# A nanobody against a mycobacterial FeoA-like protein

The target is a ferrous iron transporter FeoA-like domain-containing protein from Mycobacterium.

Target sequence: MADLAPGTGAQIVAFAPAISADVANRLRHLGFRPGIQVTKLRTAPLGDPSVYRLLGYDTCLRKNEAAQIEIADQHDRVLP

Starting nanobody, numbered sequentially rather than by an antibody scheme: EVQLVESGGGLVQAGGSLRLSCVASGISISNHSMAWYRQPPGNERDWVATIVDYTPYYADSVKGRFTVSRDNAKNTLYLQMNSLEPEDTATYYCWDFDAFIWGQGTLVTVSS

Every structure and effect on binding described here is a model's prediction, plausible perhaps, but never measured.

## The CDR2 and CDR3 loops

Trial 1 makes the binder mutations Thr50Ile and Ala99Glu, which are predicted to impair binding severely. In the starting design, which remains the baseline, Thr50 hydrogen-bonds to the backbone of target Val13 and rests against target Pro34, while Ala99 has no lasting contact. The variant cannot be placed reliably. Isoleucine lacks the hydroxyl for that bond, a likely cause, though the glutamate may contribute.

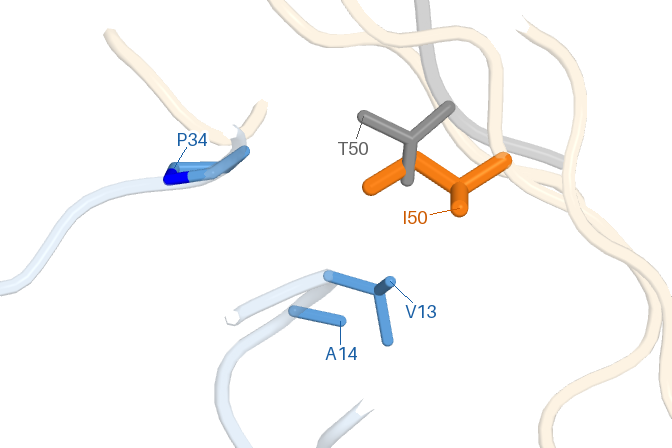
Thr50Ile near target Val13, Ala14 and Pro34, with the old side chain gray, the new one orange and target residues blue. The close-ups each come from a single predicted structure, whose polar contacts are dashed; a bond that most other predictions lack is treated as absent in the text.

Trial 2 combines Tyr54Thr with Phe100Val. The predicted effect is positive, and both enter the baseline. Binder position 54 makes no stable contact in either form. In CDR3, Phe100 lies across target Ile19, Ser20, Ala21 and Ala24, whereas valine reaches only Ala21, and binder Ser33 also eases away from target Pro34. These reduced contacts do not explain the gain, and neither mutation can be credited alone.

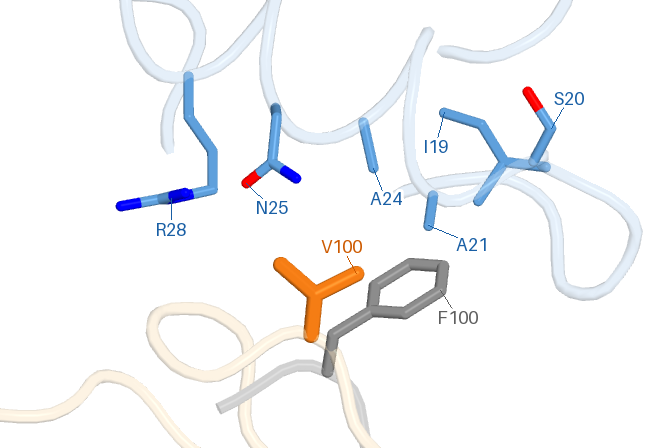
Phe100Val beside target Ile19, Ser20, Ala21, Ala24, Asn25 and Arg28.

## Around target Pro34 and Val13

Trial 3, with His32Asn, Val52Thr and Pro56Thr, leaves predicted binding about the same and is not carried forward. Binder positions 32 and 56 do not engage the target before or after. Threonine, similar in shape to valine, preserves the contact from position 52 to target Pro34, and binder Ser33 settles against that proline again. A small polar group appears acceptable here.

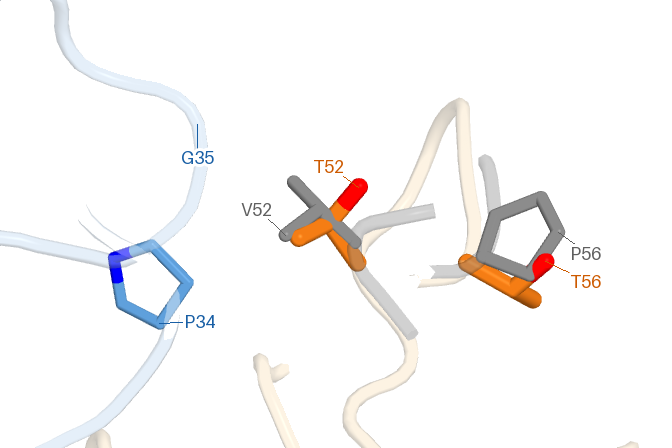
Val52Thr and Pro56Thr with target Pro34 and Gly35.

In trial 4, Ser33Glu and Thr50His are expected to hurt greatly. The baseline's Ser33 only grazes target Pro34, while Thr50 touches it and bonds to the target's Val13 backbone. No dependable complex emerges for the variant. Both replacements are larger, so crowding around the proline and loss of the threonine's hydrogen bond are reasonable suspects.

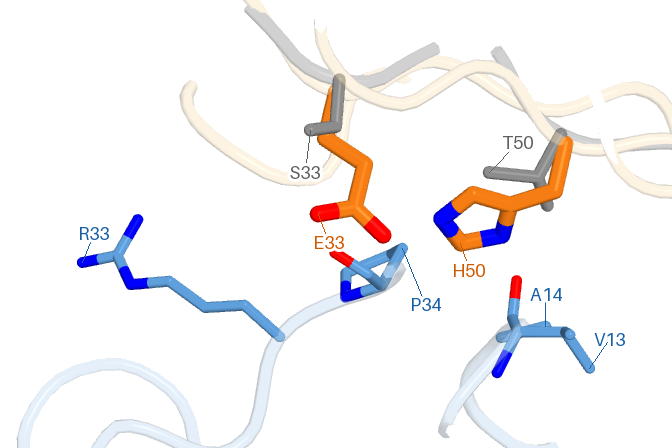
Thr50His and Ser33Glu, overlaid on the baseline's pose, with target Val13, Ala14, Arg33 and Pro34.

Trial 5 introduces Tyr57Leu and Val100Asp, with an essentially neutral predicted effect, so the baseline stands. Leucine keeps the tyrosine's contact with target Val13 but gives up its packing and hydrogen bond with target Gln11. Asp100 leaves target Ala21 to form a salt bridge with target Arg28, and binder Trp95 now meets target Phe15. The gains and losses may cancel.

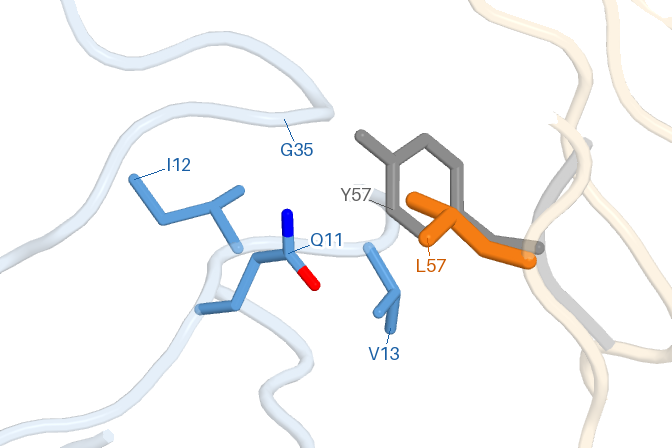
Tyr57Leu beside target Gln11, Ile12, Val13 and Gly35.

With Tyr57Arg and Phe97His in trial 6, the nanobody is far less likely to bind, by the model. Binder Phe97 normally sits against target Ala14, Phe15 and Pro34, a nonpolar surface that probably suits the smaller, more polar histidine poorly. Arginine also replaces the ring beside target Val13 with a flexible, charged chain. The variant's placement is too uncertain to show what either does.

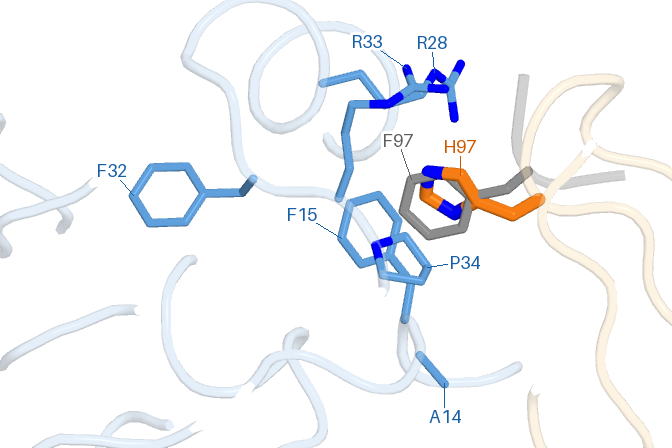
Phe97His among target Ala14, Phe15, Arg28, Phe32, Arg33 and Pro34.

Trial 7 pairs Thr50Ser with Tyr57Trp and is expected to hurt. Serine retains the hydrogen bond to the target's Val13 backbone but, lacking threonine's methyl group, loses target Pro34. Tryptophan covers target Gln11, Val13 and Ala72 without bonding to the glutamine. Binder Ser33 regains its contact with the proline. The result suggests that Thr50 is useful for packing as well as bonding, although the tryptophan could share the cost.

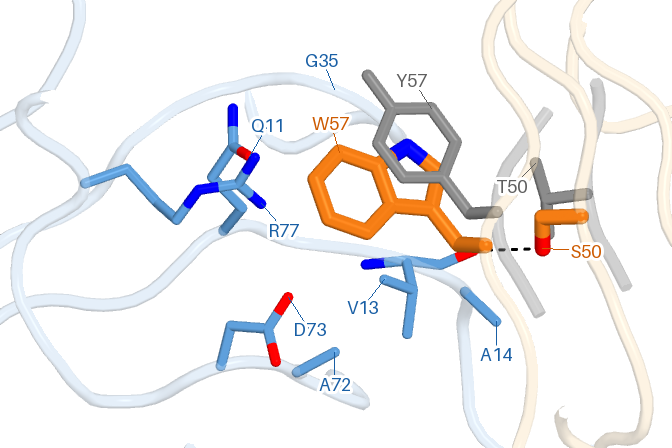
Tyr57Trp and Thr50Ser with target residues including Gln11, Val13, Ala14 and Ala72.

For Ser33Asn and Phe97Tyr in trial 8, the predicted effect is strongly negative. Both binder positions adjoin target Pro34 in the baseline, and the model finds no convincing arrangement once they change. Tyrosine adds only a hydroxyl, but burying one against a nonpolar patch without a partner can be costly. The asparagine's share cannot be separated.

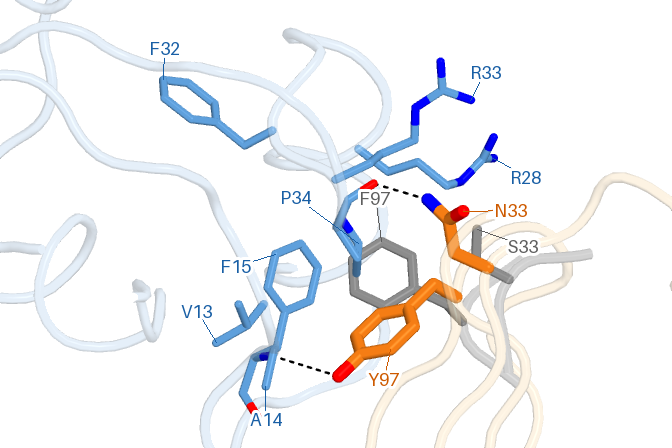
Phe97Tyr and Ser33Asn with target residues including Ala14, Phe15, Arg33 and Pro34.

## Around target Arg28 and Arg33

Trial 9 tests Asp98Tyr and Val100Ser, which are predicted to impair binding sharply. Binder Asp98 forms a salt bridge with target Arg33, whereas tyrosine finds no consistent partner. Ser100 exchanges packing against target Ala21 for a hydrogen bond to target Arg28. Elsewhere, binder Ser33 returns to target Pro34, and binder Tyr57 loses its bond to target Gln11. Removal of the charge pair is a plausible main cause.

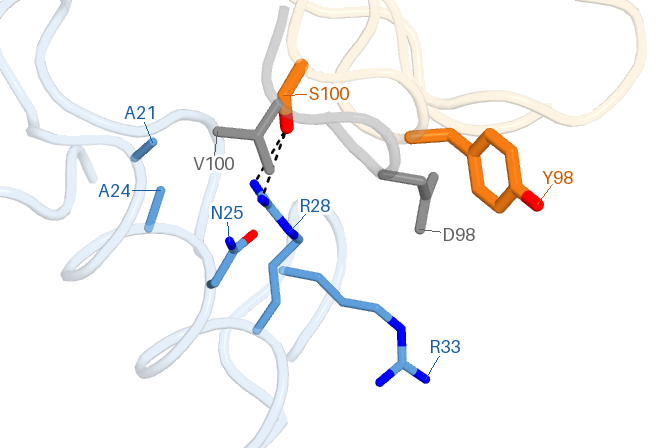
Val100Ser and Asp98Tyr with target Ala21, Ala24, Asn25, Arg28 and Arg33.

Tyr57Arg returns in trial 10 alongside Asp98Gln, and the pair is expected to hurt badly. The variant has no trustworthy bound position. Glutamine can hydrogen-bond but cannot replace the aspartate's salt bridge to target Arg33. Both mutations also make the binder more positive, which may be unwelcome on a surface bearing arginines.

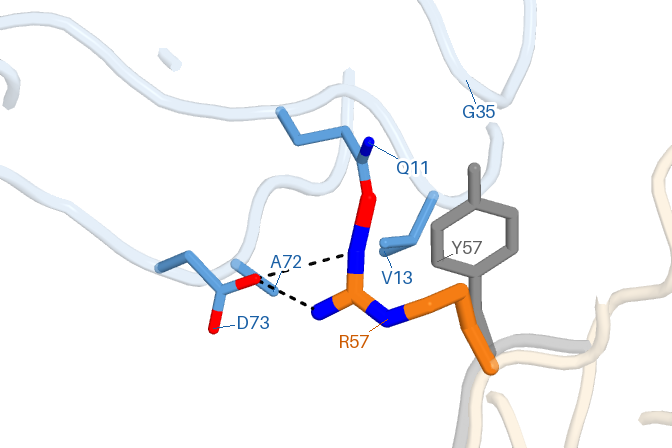
Tyr57Arg near target Gln11, Val13, Gly35, Ala72 and Asp73.

Trial 11 changes neighbors in CDR3 through Phe97Leu and Asp98Lys. By the model, binding becomes much less likely, and the geometry of the complex is unresolved. Leucine offers less surface than the ring that covers target Ala14, Phe15 and Pro34, and lysine reverses the charge facing target Arg33. Either could account for the loss.

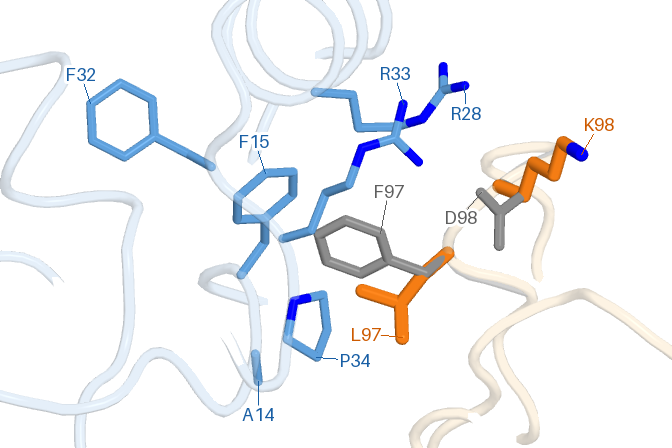
Phe97Leu and Asp98Lys, overlaid on the baseline's pose, with target residues including Phe15, Arg28, Arg33 and Pro34.

Trial 12 brings together Ser33Asp, Val52Thr and Pro56Ala. They are predicted to improve binding, and all three join the baseline. Where serine merely brushes target Pro34, binder Asp33 rests against it and forms a salt bridge with target Arg33, which also pairs with binder Asp98. Thr52 keeps the proline contact, and Ala56 has no regular partner. The added charge pair is the most apparent explanation, especially as Val52Thr also appears in the neutral trial 3, but it is not tested alone.

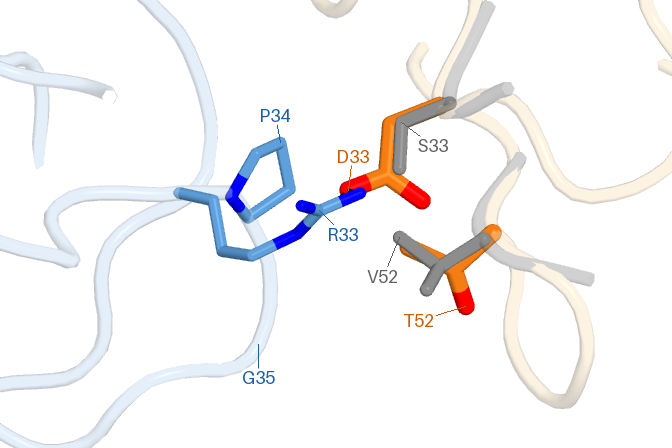
Ser33Asp and Val52Thr beside target Arg33, Pro34 and Gly35.

In trial 13, Tyr57Ile and Asp98Ala have a negative predicted effect. In the new baseline, Tyr57 lies against target Gln11, Val13 and Gly35, and isoleucine keeps only Val13. Alanine loses both the salt bridge to target Arg33 and the hydrogen bond from the binder backbone to target Arg28. Binder Val100 also trades target Arg28 for Ala24. Thinner contacts at both mutated sites probably contribute.

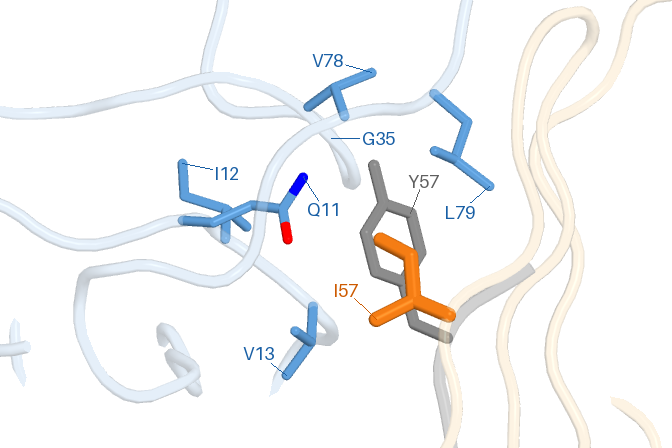
Tyr57Ile with target Gln11, Ile12, Val13, Gly35, Val78 and Leu79.

Trial 14, with Asp33Phe and Asp98Glu, is expected to hurt. Phenylalanine lies against target Arg33 and Pro34 but offers no charge. The longer glutamate forms its salt bridge with target Arg28 instead, and binder Val100 loses touch with that residue. Target Arg33 is thus deprived of both acidic partners, which suggests that the placement of a charge matters as well as its sign.

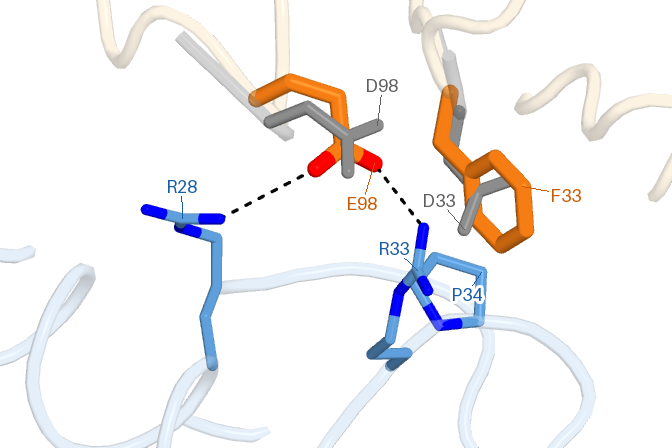
Asp33Phe and Asp98Glu with target Arg28, Arg33 and Pro34.

Trial 15 combines Thr55Trp, Trp95Val and Val100Asp, and the predicted effect is large and negative. Of the original binder residues, only Val100 has persistent contacts, with target Ala21 and Arg28, yet aspartate there is tolerated in trial 5. The variant cannot be positioned with confidence, so contacts leave the result unexplained. One possibility is that bulky Trp95 supports the shape of CDR3.

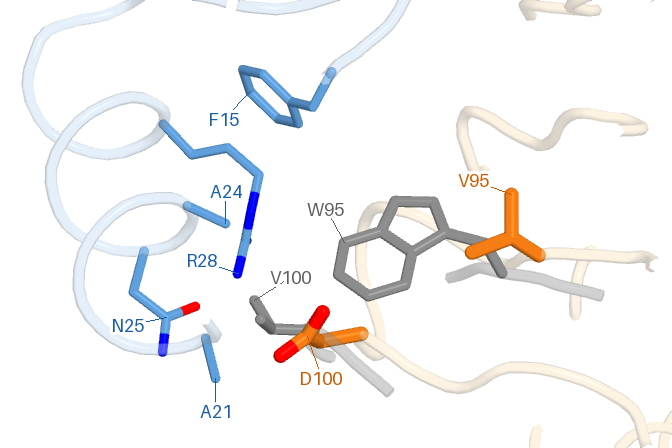
Val100Asp and Trp95Val with target Phe15, Ala21, Ala24, Asn25 and Arg28.

## The CDR2 edge of the interface

Trial 16 applies Tyr57Arg, Ala59Ile and Val100Pro, leaving a design that the model finds less likely to bind. Binder Arg57 touches target Val13, hydrogen-bonds to Gln11 and forms a salt bridge with Asp73, while binder position 59 remains unengaged. However, the nanobody shifts, Pro100 only skims target Asn25, and the backbone of binder Asp98 loses its bond to target Arg28. Proline may distort CDR3 enough to outweigh the new polar contacts.

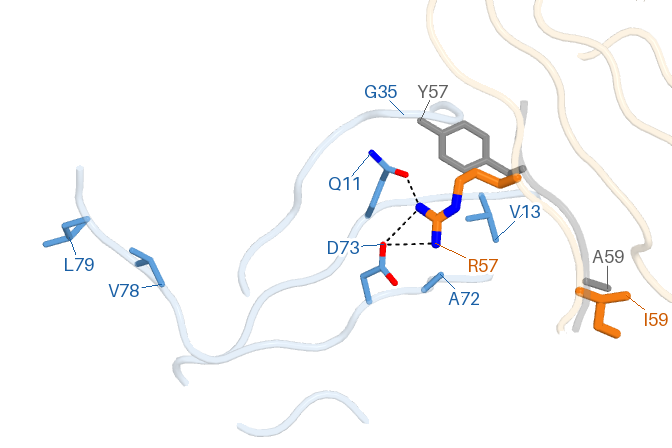
Tyr57Arg and Ala59Ile with target residues including Gln11, Val13, Gly35 and Asp73.

In trial 17, Asn31Asp and Tyr57Asn are predicted to impair binding. Binder position 31 has no settled contact either way. Asn57 hydrogen-bonds to target Gln11 and touches Val13 but no longer covers Gly35. Target Arg28 also loses its contacts with the binder's Asp98 backbone and Val100. A hydrogen bond at position 57 may be a poor substitute for a ring's broad surface.

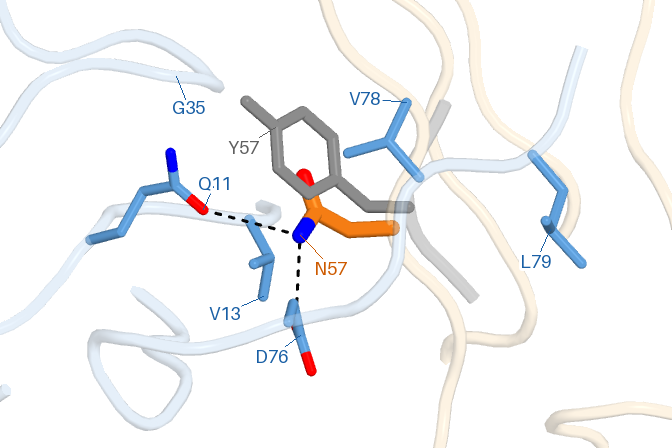
Tyr57Asn with target Gln11, Val13, Gly35, Asp76, Val78 and Leu79.

Trial 18 pairs Thr55Trp with Tyr57Phe. The combination is expected to help, and both mutations are kept. Phenylalanine preserves the contacts with target Gln11, Val13 and Gly35 and adds Arg77, so the tyrosine hydroxyl appears dispensable. Unlike Thr55, the large tryptophan engages the target's C-terminal tail at Arg77, Val78 and Leu79. Binder Ala56 gains a backbone-to-backbone hydrogen bond with target Val78, and both it and binder Ile51 meet target Pro80. This wider interface probably underlies the gain, which belongs to the pair. It also suggests that Thr55Trp alone does not explain the loss in trial 15.

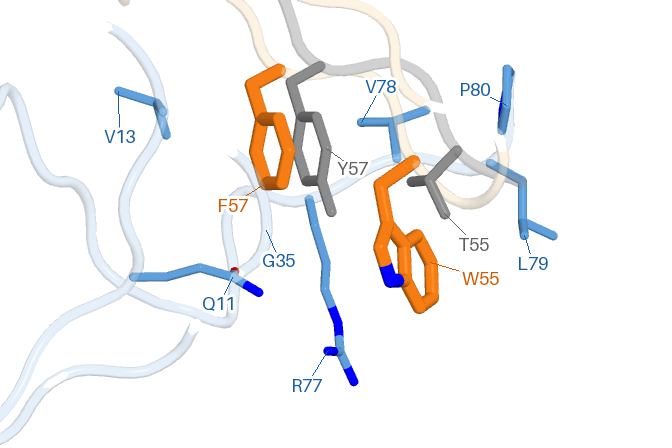
Tyr57Phe and Thr55Trp with target Gln11, Val13, Gly35 and Arg77 through Pro80.

## The interface as a whole

The best design comes from trial 18 and is, by the model, far more likely to bind than the starting nanobody. It carries Ser33Asp, Val52Thr, Tyr54Thr, Thr55Trp, Pro56Ala, Tyr57Phe and Phe100Val.

Final sequence: EVQLVESGGGLVQAGGSLRLSCVASGISISNHDMAWYRQPPGNERDWVATITDTWAFYADSVKGRFTVSRDNAKNTLYLQMNSLEPEDTATYYCWDFDAVIWGQGTLVTVSS

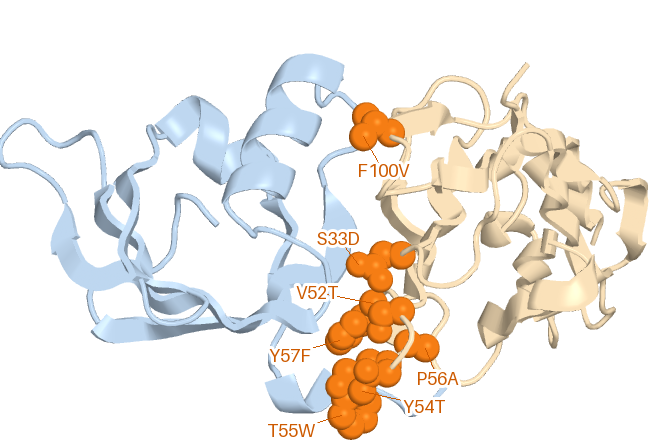
The final complex, with the target pale blue, the binder pale orange and side chains that differ from the start as orange spheres.

The predictions favor a binder centered on target Val13, Phe15 and Pro34, although each preference is inferred from mutations made in combination. Threonine at binder position 50 supplies both a hydroxyl for the target backbone and a methyl for the proline, and phenylalanine at 97 covers the nonpolar patch. Aspartates at binder positions 33 and 98 pair with target Arg33. The unmutated framework residues Tyr37, Arg45, Trp47 and Trp102 support this center along the target stretch from Val13 to Pro17.

At the edges, the predictions favor a nonpolar ring at binder position 57 together with tryptophan at 55 against the target's tail, where the backbone of binder Ala56 also bonds. Compact side chains suffice at 52 and 100. They disfavor designs that replace the binder's Thr50 or Phe97, or that remove, reverse or displace the negative charges facing target Arg33. Arginine or asparagine at binder position 57, valine at 95 and proline at 100 also appear only in designs predicted to bind less well.